The target is a universal stress protein from Pseudomonadota, or possibly one domain of it. The binder is a nanobody of 114 residues, numbered sequentially rather than by an antibody scheme.

Target sequence: MLILLVAVDGSAYSDRALGYAMARVANSREAVELRLLNVQLPLGGVNVKLFISAESQQEYSREQGLEVLAASRERLAQAGIACQHHIGVGDPGQVIADYARSTGCAEVIMGTQGRGALAGAVMGSVAQKVVNLSPVPVVLVK

Starting nanobody: QVQLVETGGGLVQPGGSLRLSCTASGFTIGPSLLTWYRQAPGKQRELVAVIIGAGGRTNYTDSVRGRFTISRDNTKNMVYLQMNSLKPEDTAVYYCNVNLRDSWGQGTQVTVSS

Predicted starting complex, target first:
């Protein structure tokens, strides 16, 4: 069983990365499990965090992450591709690398850029950080 | 485009009540983080009330607890602040915010004066 981690942020870049992973599943002789990961930033502002319990903050982050993953999960379901998903909270590059380490996935698949893509940039900051930190191969999809 | 429009402010005597409304467009309010802030002249904007997530859990700053109630109507895409037992120190421009965006409406003036 190969486990492929797909980082999804709702951008066109992550959509194309998911398409690549789906093609990989379709063409693989080995059984493949896709795991979708969305990373939510921690709630900003110390004042707001003091007004909200840790449990409520976690529930909110999960709800926001599920909203981002909804289209990707539906796309996989329509294609008959089983997946698991996870919502992480923290710095995206760090969380992606940490999740890849803890789950024993074979590789990380992600877009070269994300929601904050800069004109003229070759590779986004999250992608750069994942390449530096990942314990496994990283596939960057344009 | 996300837009926030606050209404419902006015002039009221001490002990009176007002209900502020905030209309949001460009997103769905239900699972959002919704906040009310206020800003008195010459002061920094301060957090007043919060309602968060699908469960609708709330909290308030101490100075308004028991007097103000934040609520929302997901079908109308609106958030409210019911303000009871108003005091002169509640005088401020009130603003709503969604998901801690760095984008603010014009606010609505609340003046509590005899």

The target's site is mostly helical, comprising Val48, Phe51, Glu55, Ser56, Glu59, Tyr60, Glu63, Gln64 and Glu67, with Leu43, Gly44 and Ile52 in loops. Every structure and binding outcome here is computed, with nothing measured. Replacements are always in the nanobody, and each variant is built from and compared with the best design so far.

## Variant 1: CDR2

What do A54R, G56S and R57K do together?

Prediction: Binding is about unchanged, so the starting design stays. Arg54 keeps the backbone hydrogen bond to target Glu63 and adds packing there, while Lys57 loses arginine's bonds to target Ser56 and Glu59. Gain and loss may cancel. Binder position 56 makes no steady contact either way.

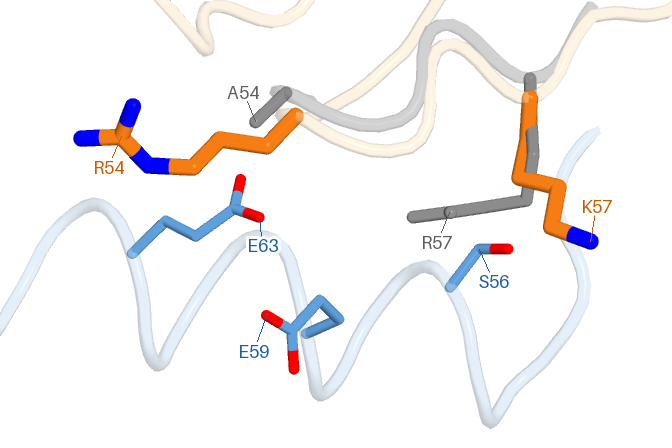
R57K and A54R near target Ser56, Glu59 and Glu63, with old side chains gray, new ones orange and target residues blue. Each close-up shows one of several predicted models, with close polar atoms joined by dashes; the text goes by what most predictions agree on, which may be fewer bonds.

## Variant 2: CDR2 and CDR3

How does V50L fare with N99D?

Prediction: The variant is expected to be a stronger binder and is carried forward. Leu50 still rests against target Ile52, and Asp99 still hydrogen-bonds to target Tyr60. Leucine's reach or a charged acceptor may help, but the contacts don't explain the gain, and binder Leu47 and Arg57 even lose some.

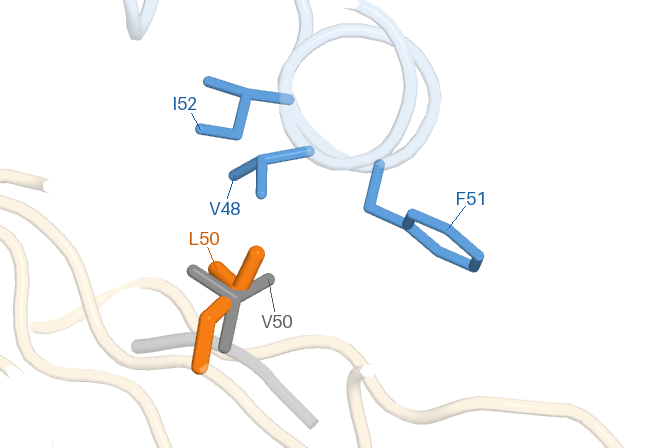
V50L beside target Val48, Phe51 and Ile52.

## Variant 3: Neighbors in CDR2

What about A54S and G55R?

Prediction: The effect is positive, and both are kept. Ser54 adds a hydrogen bond to target Glu63 alongside the backbone one. Arg55 forms a salt bridge with target Glu55, where glycine had no steady partner. Both plausibly suit this acidic surface.

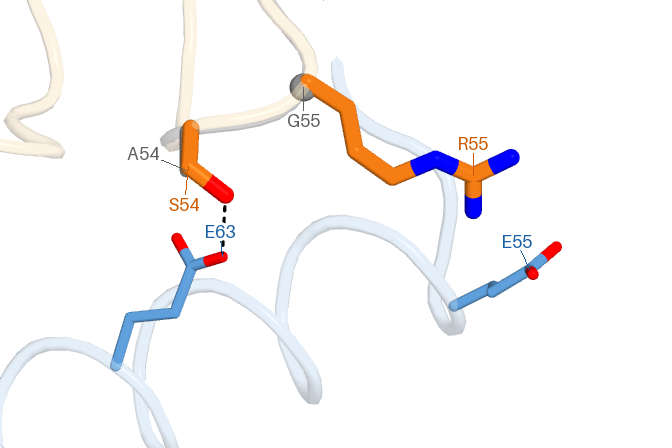
A54S and G55R with target Glu55 and Glu63.

## Variant 4: CDR1 and CDR2

What happens with P31T and N59V?

Prediction: A weaker binder is expected. Thr31 adds hydrogen bonds to target Gln64 and Glu67, but Val59 cannot make asparagine's bond to the backbone of target Phe51. Binder Arg55 also loses its salt bridge. These losses may outweigh the gains.

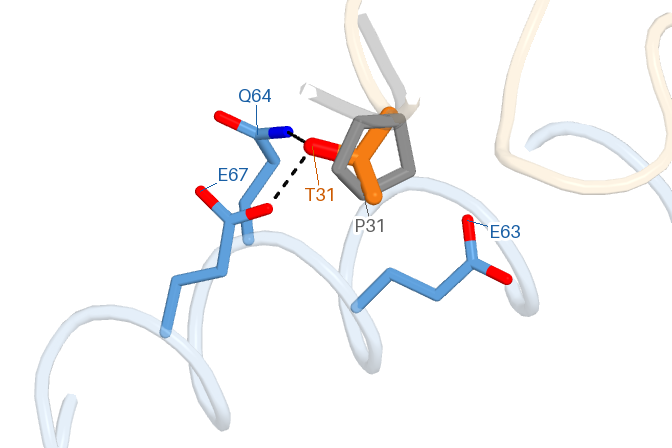
P31T with target Glu63, Gln64 and Glu67.

## Variant 5: Positions 50 and 54

How do L50V and S54R compare?

Prediction: The effect is negative. Val50 touches target Phe51 as well as Ile52, and Arg54 bridges to target Glu67. However, serine's extra bond to target Glu63 disappears, as does binder Arg55's salt bridge, so the new charge may merely trade one pairing for another.

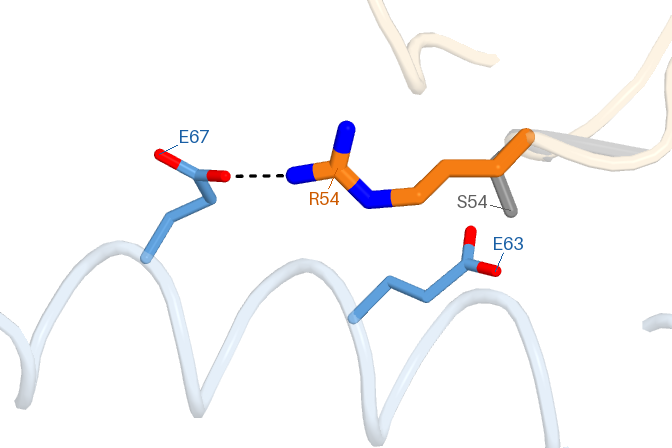
S54R with target Glu63 and Glu67.

## Variant 6: CDR1 and CDR3

What comes of G30R, P31I and D102S?

Prediction: This is expected to be a stronger binder, and it becomes the best design so far. Proline leaned only on target Glu63, whereas Ile31 spans Glu63, Gln64 and Glu67 and makes a backbone hydrogen bond to Gln64. Binder positions 30 and 102 have no steady contact before or after, though their more positive charge could also help.

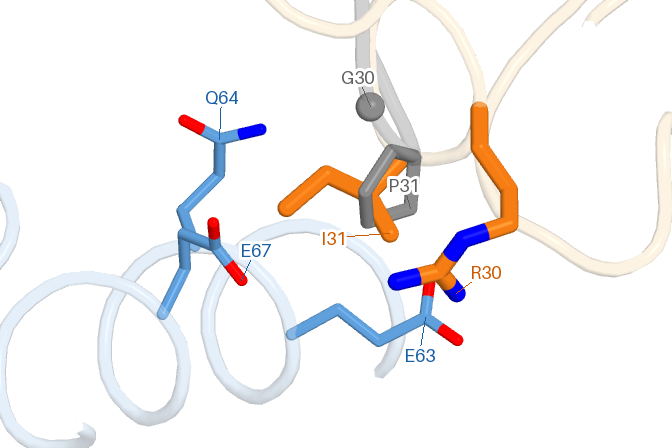
P31I and G30R near target Glu63, Gln64 and Glu67.

## Variant 7: Two leucines

What if L33I accompanies L50N?

Prediction: The effect is strongly negative. Ile33 keeps leucine's contacts and adds target Leu43, but Asn50 leaves target Ile52 for Phe51. A polar amide probably suits this greasy patch poorly, and new salt bridges from binder Arg57 don't compensate.

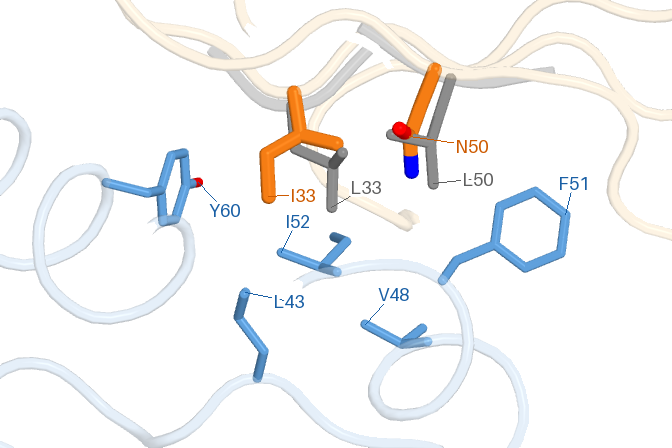
L33I and L50N among target Leu43, Phe51, Ile52 and Tyr60.

## Variant 8: A charge and a ring

How does S32E pair with I52W?

Prediction: The pair is expected to make a weaker binder. Glu32, like serine, only grazes target Tyr60 and Gln64. Trp52 retains target Ile52 and Tyr60 and adds Ser56. The contacts show no clear loss, though extra bulk or negative charge near an acidic helix may cost something.

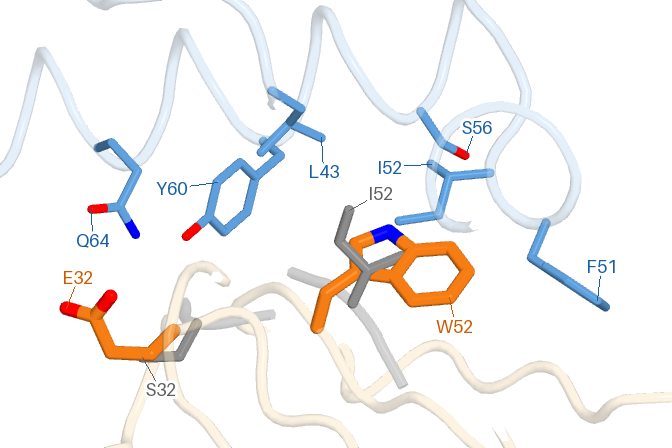
I52W and S32E near target Ile52, Ser56, Tyr60 and Gln64.

## Variant 9: Shifting an arginine

What do S54R and R55G do?

Prediction: Their effect is negative. Arg54 replaces serine's extra hydrogen bond to target Glu63 with a salt bridge, while Gly55 gives up the bridge Arg55 now makes with target Glu59. Engaging two glutamates seems preferable to engaging one.

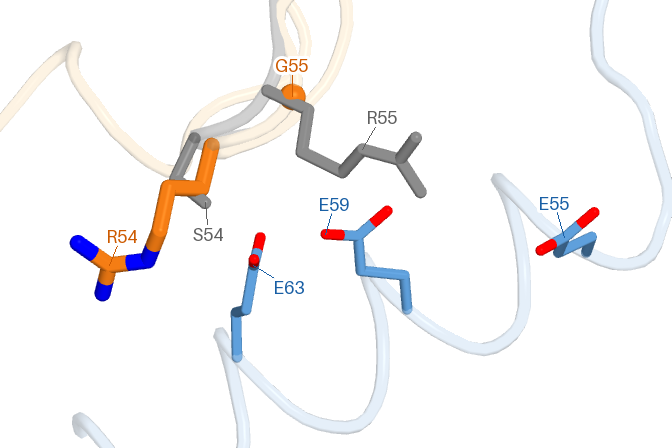
S54R and R55G with target Glu55, Glu59 and Glu63.

## Variant 10: Two valines

What about I31V with L50V?

Prediction: The result should be a weaker binder. Val31 loses both packing and the backbone bond with target Gln64, and Val50 slips from target Ile52 to Phe51. The shorter side chains may lack the reach.

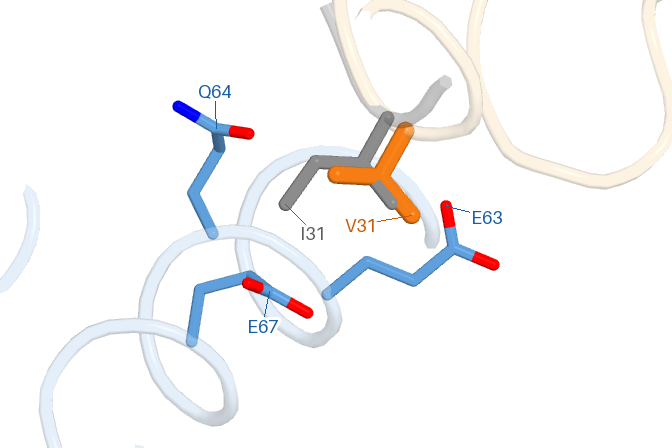
I31V with target Glu63, Gln64 and Glu67.

## Variant 11: Positions 32 and 100

How do S32N and L100Y fare?

Prediction: The effect is negative. Asn32 remains at the fringe, brushing target Tyr60. Tyr100 keeps target Gly44 but loses Val48, suggesting that leucine fits this nonpolar spot better than the ring.

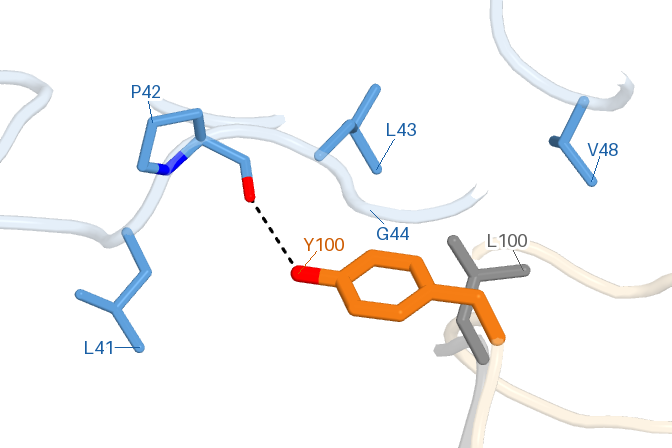
L100Y near target Leu43, Gly44 and Val48.

## Variant 12: Around target Tyr60

What happens with L33I and D99S?

Prediction: A much weaker binder is expected. Ile33 trades target Ile52 for Leu43, and Ser99 loses the hydrogen bond to target Tyr60, perhaps being too short. Binder Ile31 also stops packing against target Gln64.

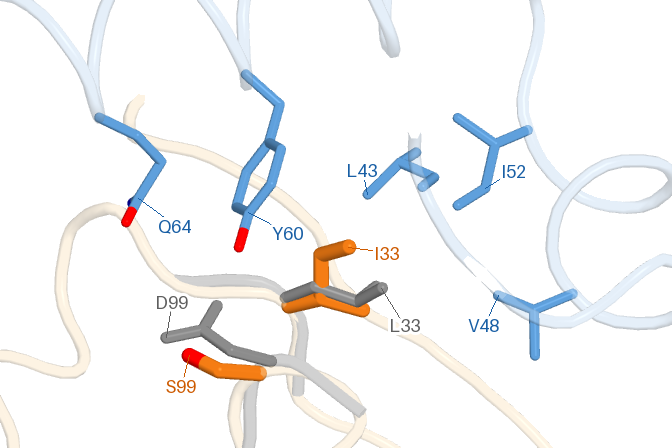
L33I and D99S around target Leu43, Ile52 and Tyr60.

## Variant 13: All three CDRs

What do L33I, N59W and L100I bring?

Prediction: The combined effect is negative. Ile33 again exchanges target Ile52 for Leu43. Trp59 lies against target Phe51 without asparagine's backbone bond, and Ile100 keeps target Val48 but loses Gly44. Any of these could contribute.

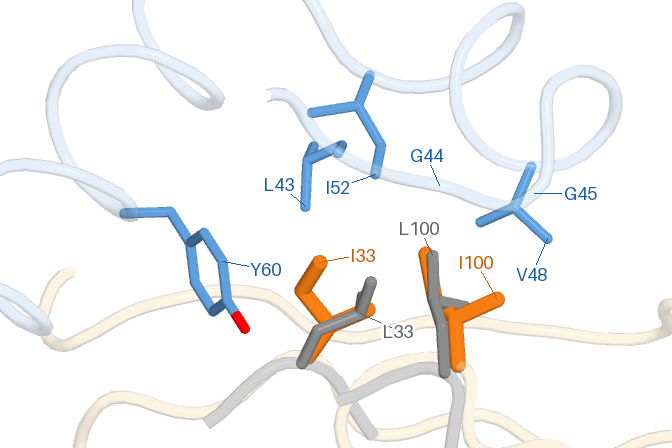
L33I and L100I with target Leu43, Gly44, Val48, Ile52 and Tyr60.

## Variant 14: Positions 33 and 99

How about L33N with D99Y?

Prediction: The variant is expected to be a far weaker binder. No reliable pose emerges, so its contacts are unknown. It removes both the leucine that covered target Ile52 and Tyr60 and the aspartate that bonded to Tyr60, possibly unsettling the center of the interface.

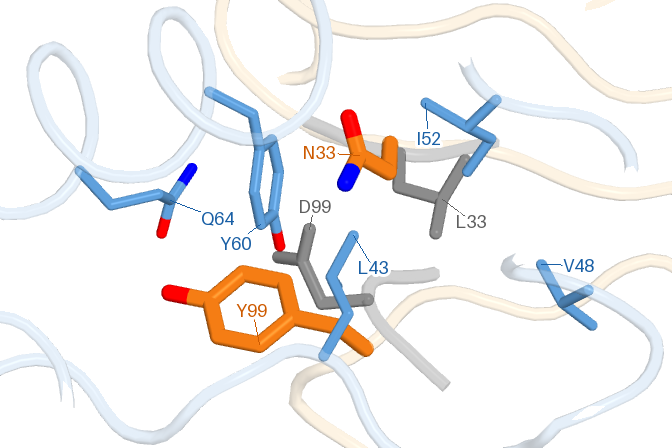
D99Y and L33N laid onto the earlier design's pose, near target Ile52 and Tyr60.

## Variant 15: Proline, arginine and lysine

What follows from I31P, S54R and R57K?

Prediction: The effect is negative. Pro31 loses isoleucine's hold on the target helix, Arg54 drops serine's extra bond to target Glu63, and Lys57 stays marginal, like the arginine before it. New contacts from binder Ile29 and Ser32 apparently fall short.

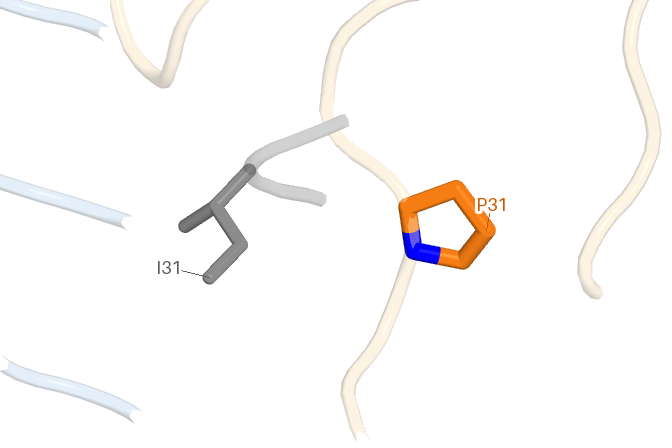
I31P, with the old binder laid onto the new pose and no target residue near enough to draw.

## Variant 16: Positions 32 and 50

What do S32T and L50W do?

Prediction: They are expected to make a much weaker binder. Thr32 is as peripheral as serine. Trp50 keeps target Ile52 and adds packing and a backbone bond with Phe51, but binder Asn59 stops packing there. The large ring may crowd its neighbor.

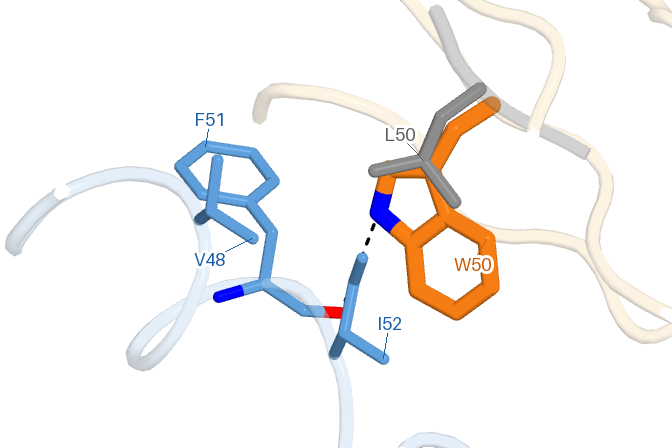
L50W beside target Val48, Phe51 and Ile52.

## Variant 17: Positions 52 and 55

How does I52L combine with R55Y?

Prediction: The effect is negative. Leu52 preserves contact with target Ile52 and Tyr60 and adds Ser56. Tyr55 lies against target Glu59 but cannot form arginine's salt bridge, the likelier cost.

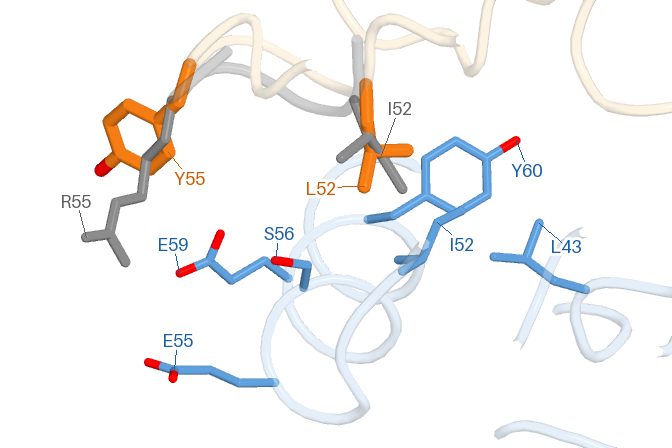
I52L and R55Y near target Ile52, Ser56, Glu59 and Tyr60.

## Variant 18: Two isoleucines

What about I31L and I52T?

Prediction: The effect is strongly negative. Leu31 keeps its backbone bond but packs only against target Glu67. Smaller, polar Thr52 lets go of target Ile52 and Tyr60, and binder Leu33 loses target Ile52 too. This probably loosens the hydrophobic core.

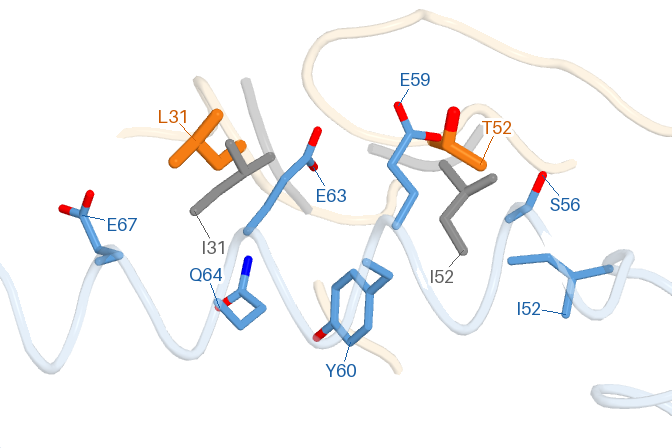
I31L and I52T with target Ile52, Tyr60, Glu63, Gln64 and Glu67.

## What this target wants

The overall best is variant 6, carrying G30R, P31I, V50L, A54S, G55R, N99D and D102S. It is expected to be a far stronger binder than the start, and its modelled interface is confident.

Final nanobody: QVQLVETGGGLVQPGGSLRLSCTASGFTIRISLLTWYRQAPGKQRELVALIIGSRGRTNYTDSVRGRFTISRDNTKNMVYLQMNSLKPEDTAVYYCNVDLRSSWGQGTQVTVSS

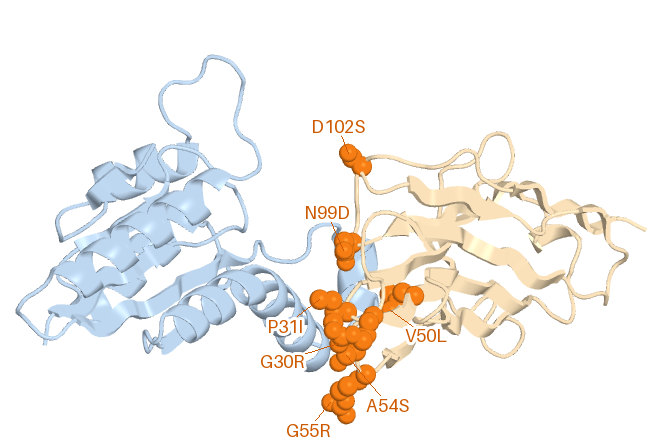
The final complex, with the target pale blue, the binder pale orange and side chains that differ from the start as orange spheres.

Every variant changes several residues, so individual preferences are inferences. The predictions favor a core of medium-sized aliphatic side chains: binder Leu33, Leu50 and Ile52 over target Ile52 and Tyr60, with binder Leu100 against target Gly44 and Val48. Binder Ile31 spans target Glu63, Gln64 and Glu67, while framework Leu47 and Thr61 rest on target Phe51.

Around that core, they favor well-placed polar partners: binder Asp99 for target Tyr60, Asn59 for the Phe51 backbone, Ser54 for Glu63, and Arg55 for Glu59 or Glu55.

They argue against polar residues or bulky rings in the core, isoleucine at binder position 33, and giving up those hydrogen bonds. Extra salt bridges elsewhere appear in several variants predicted to be weaker, so they seem a poor substitute for a close fit.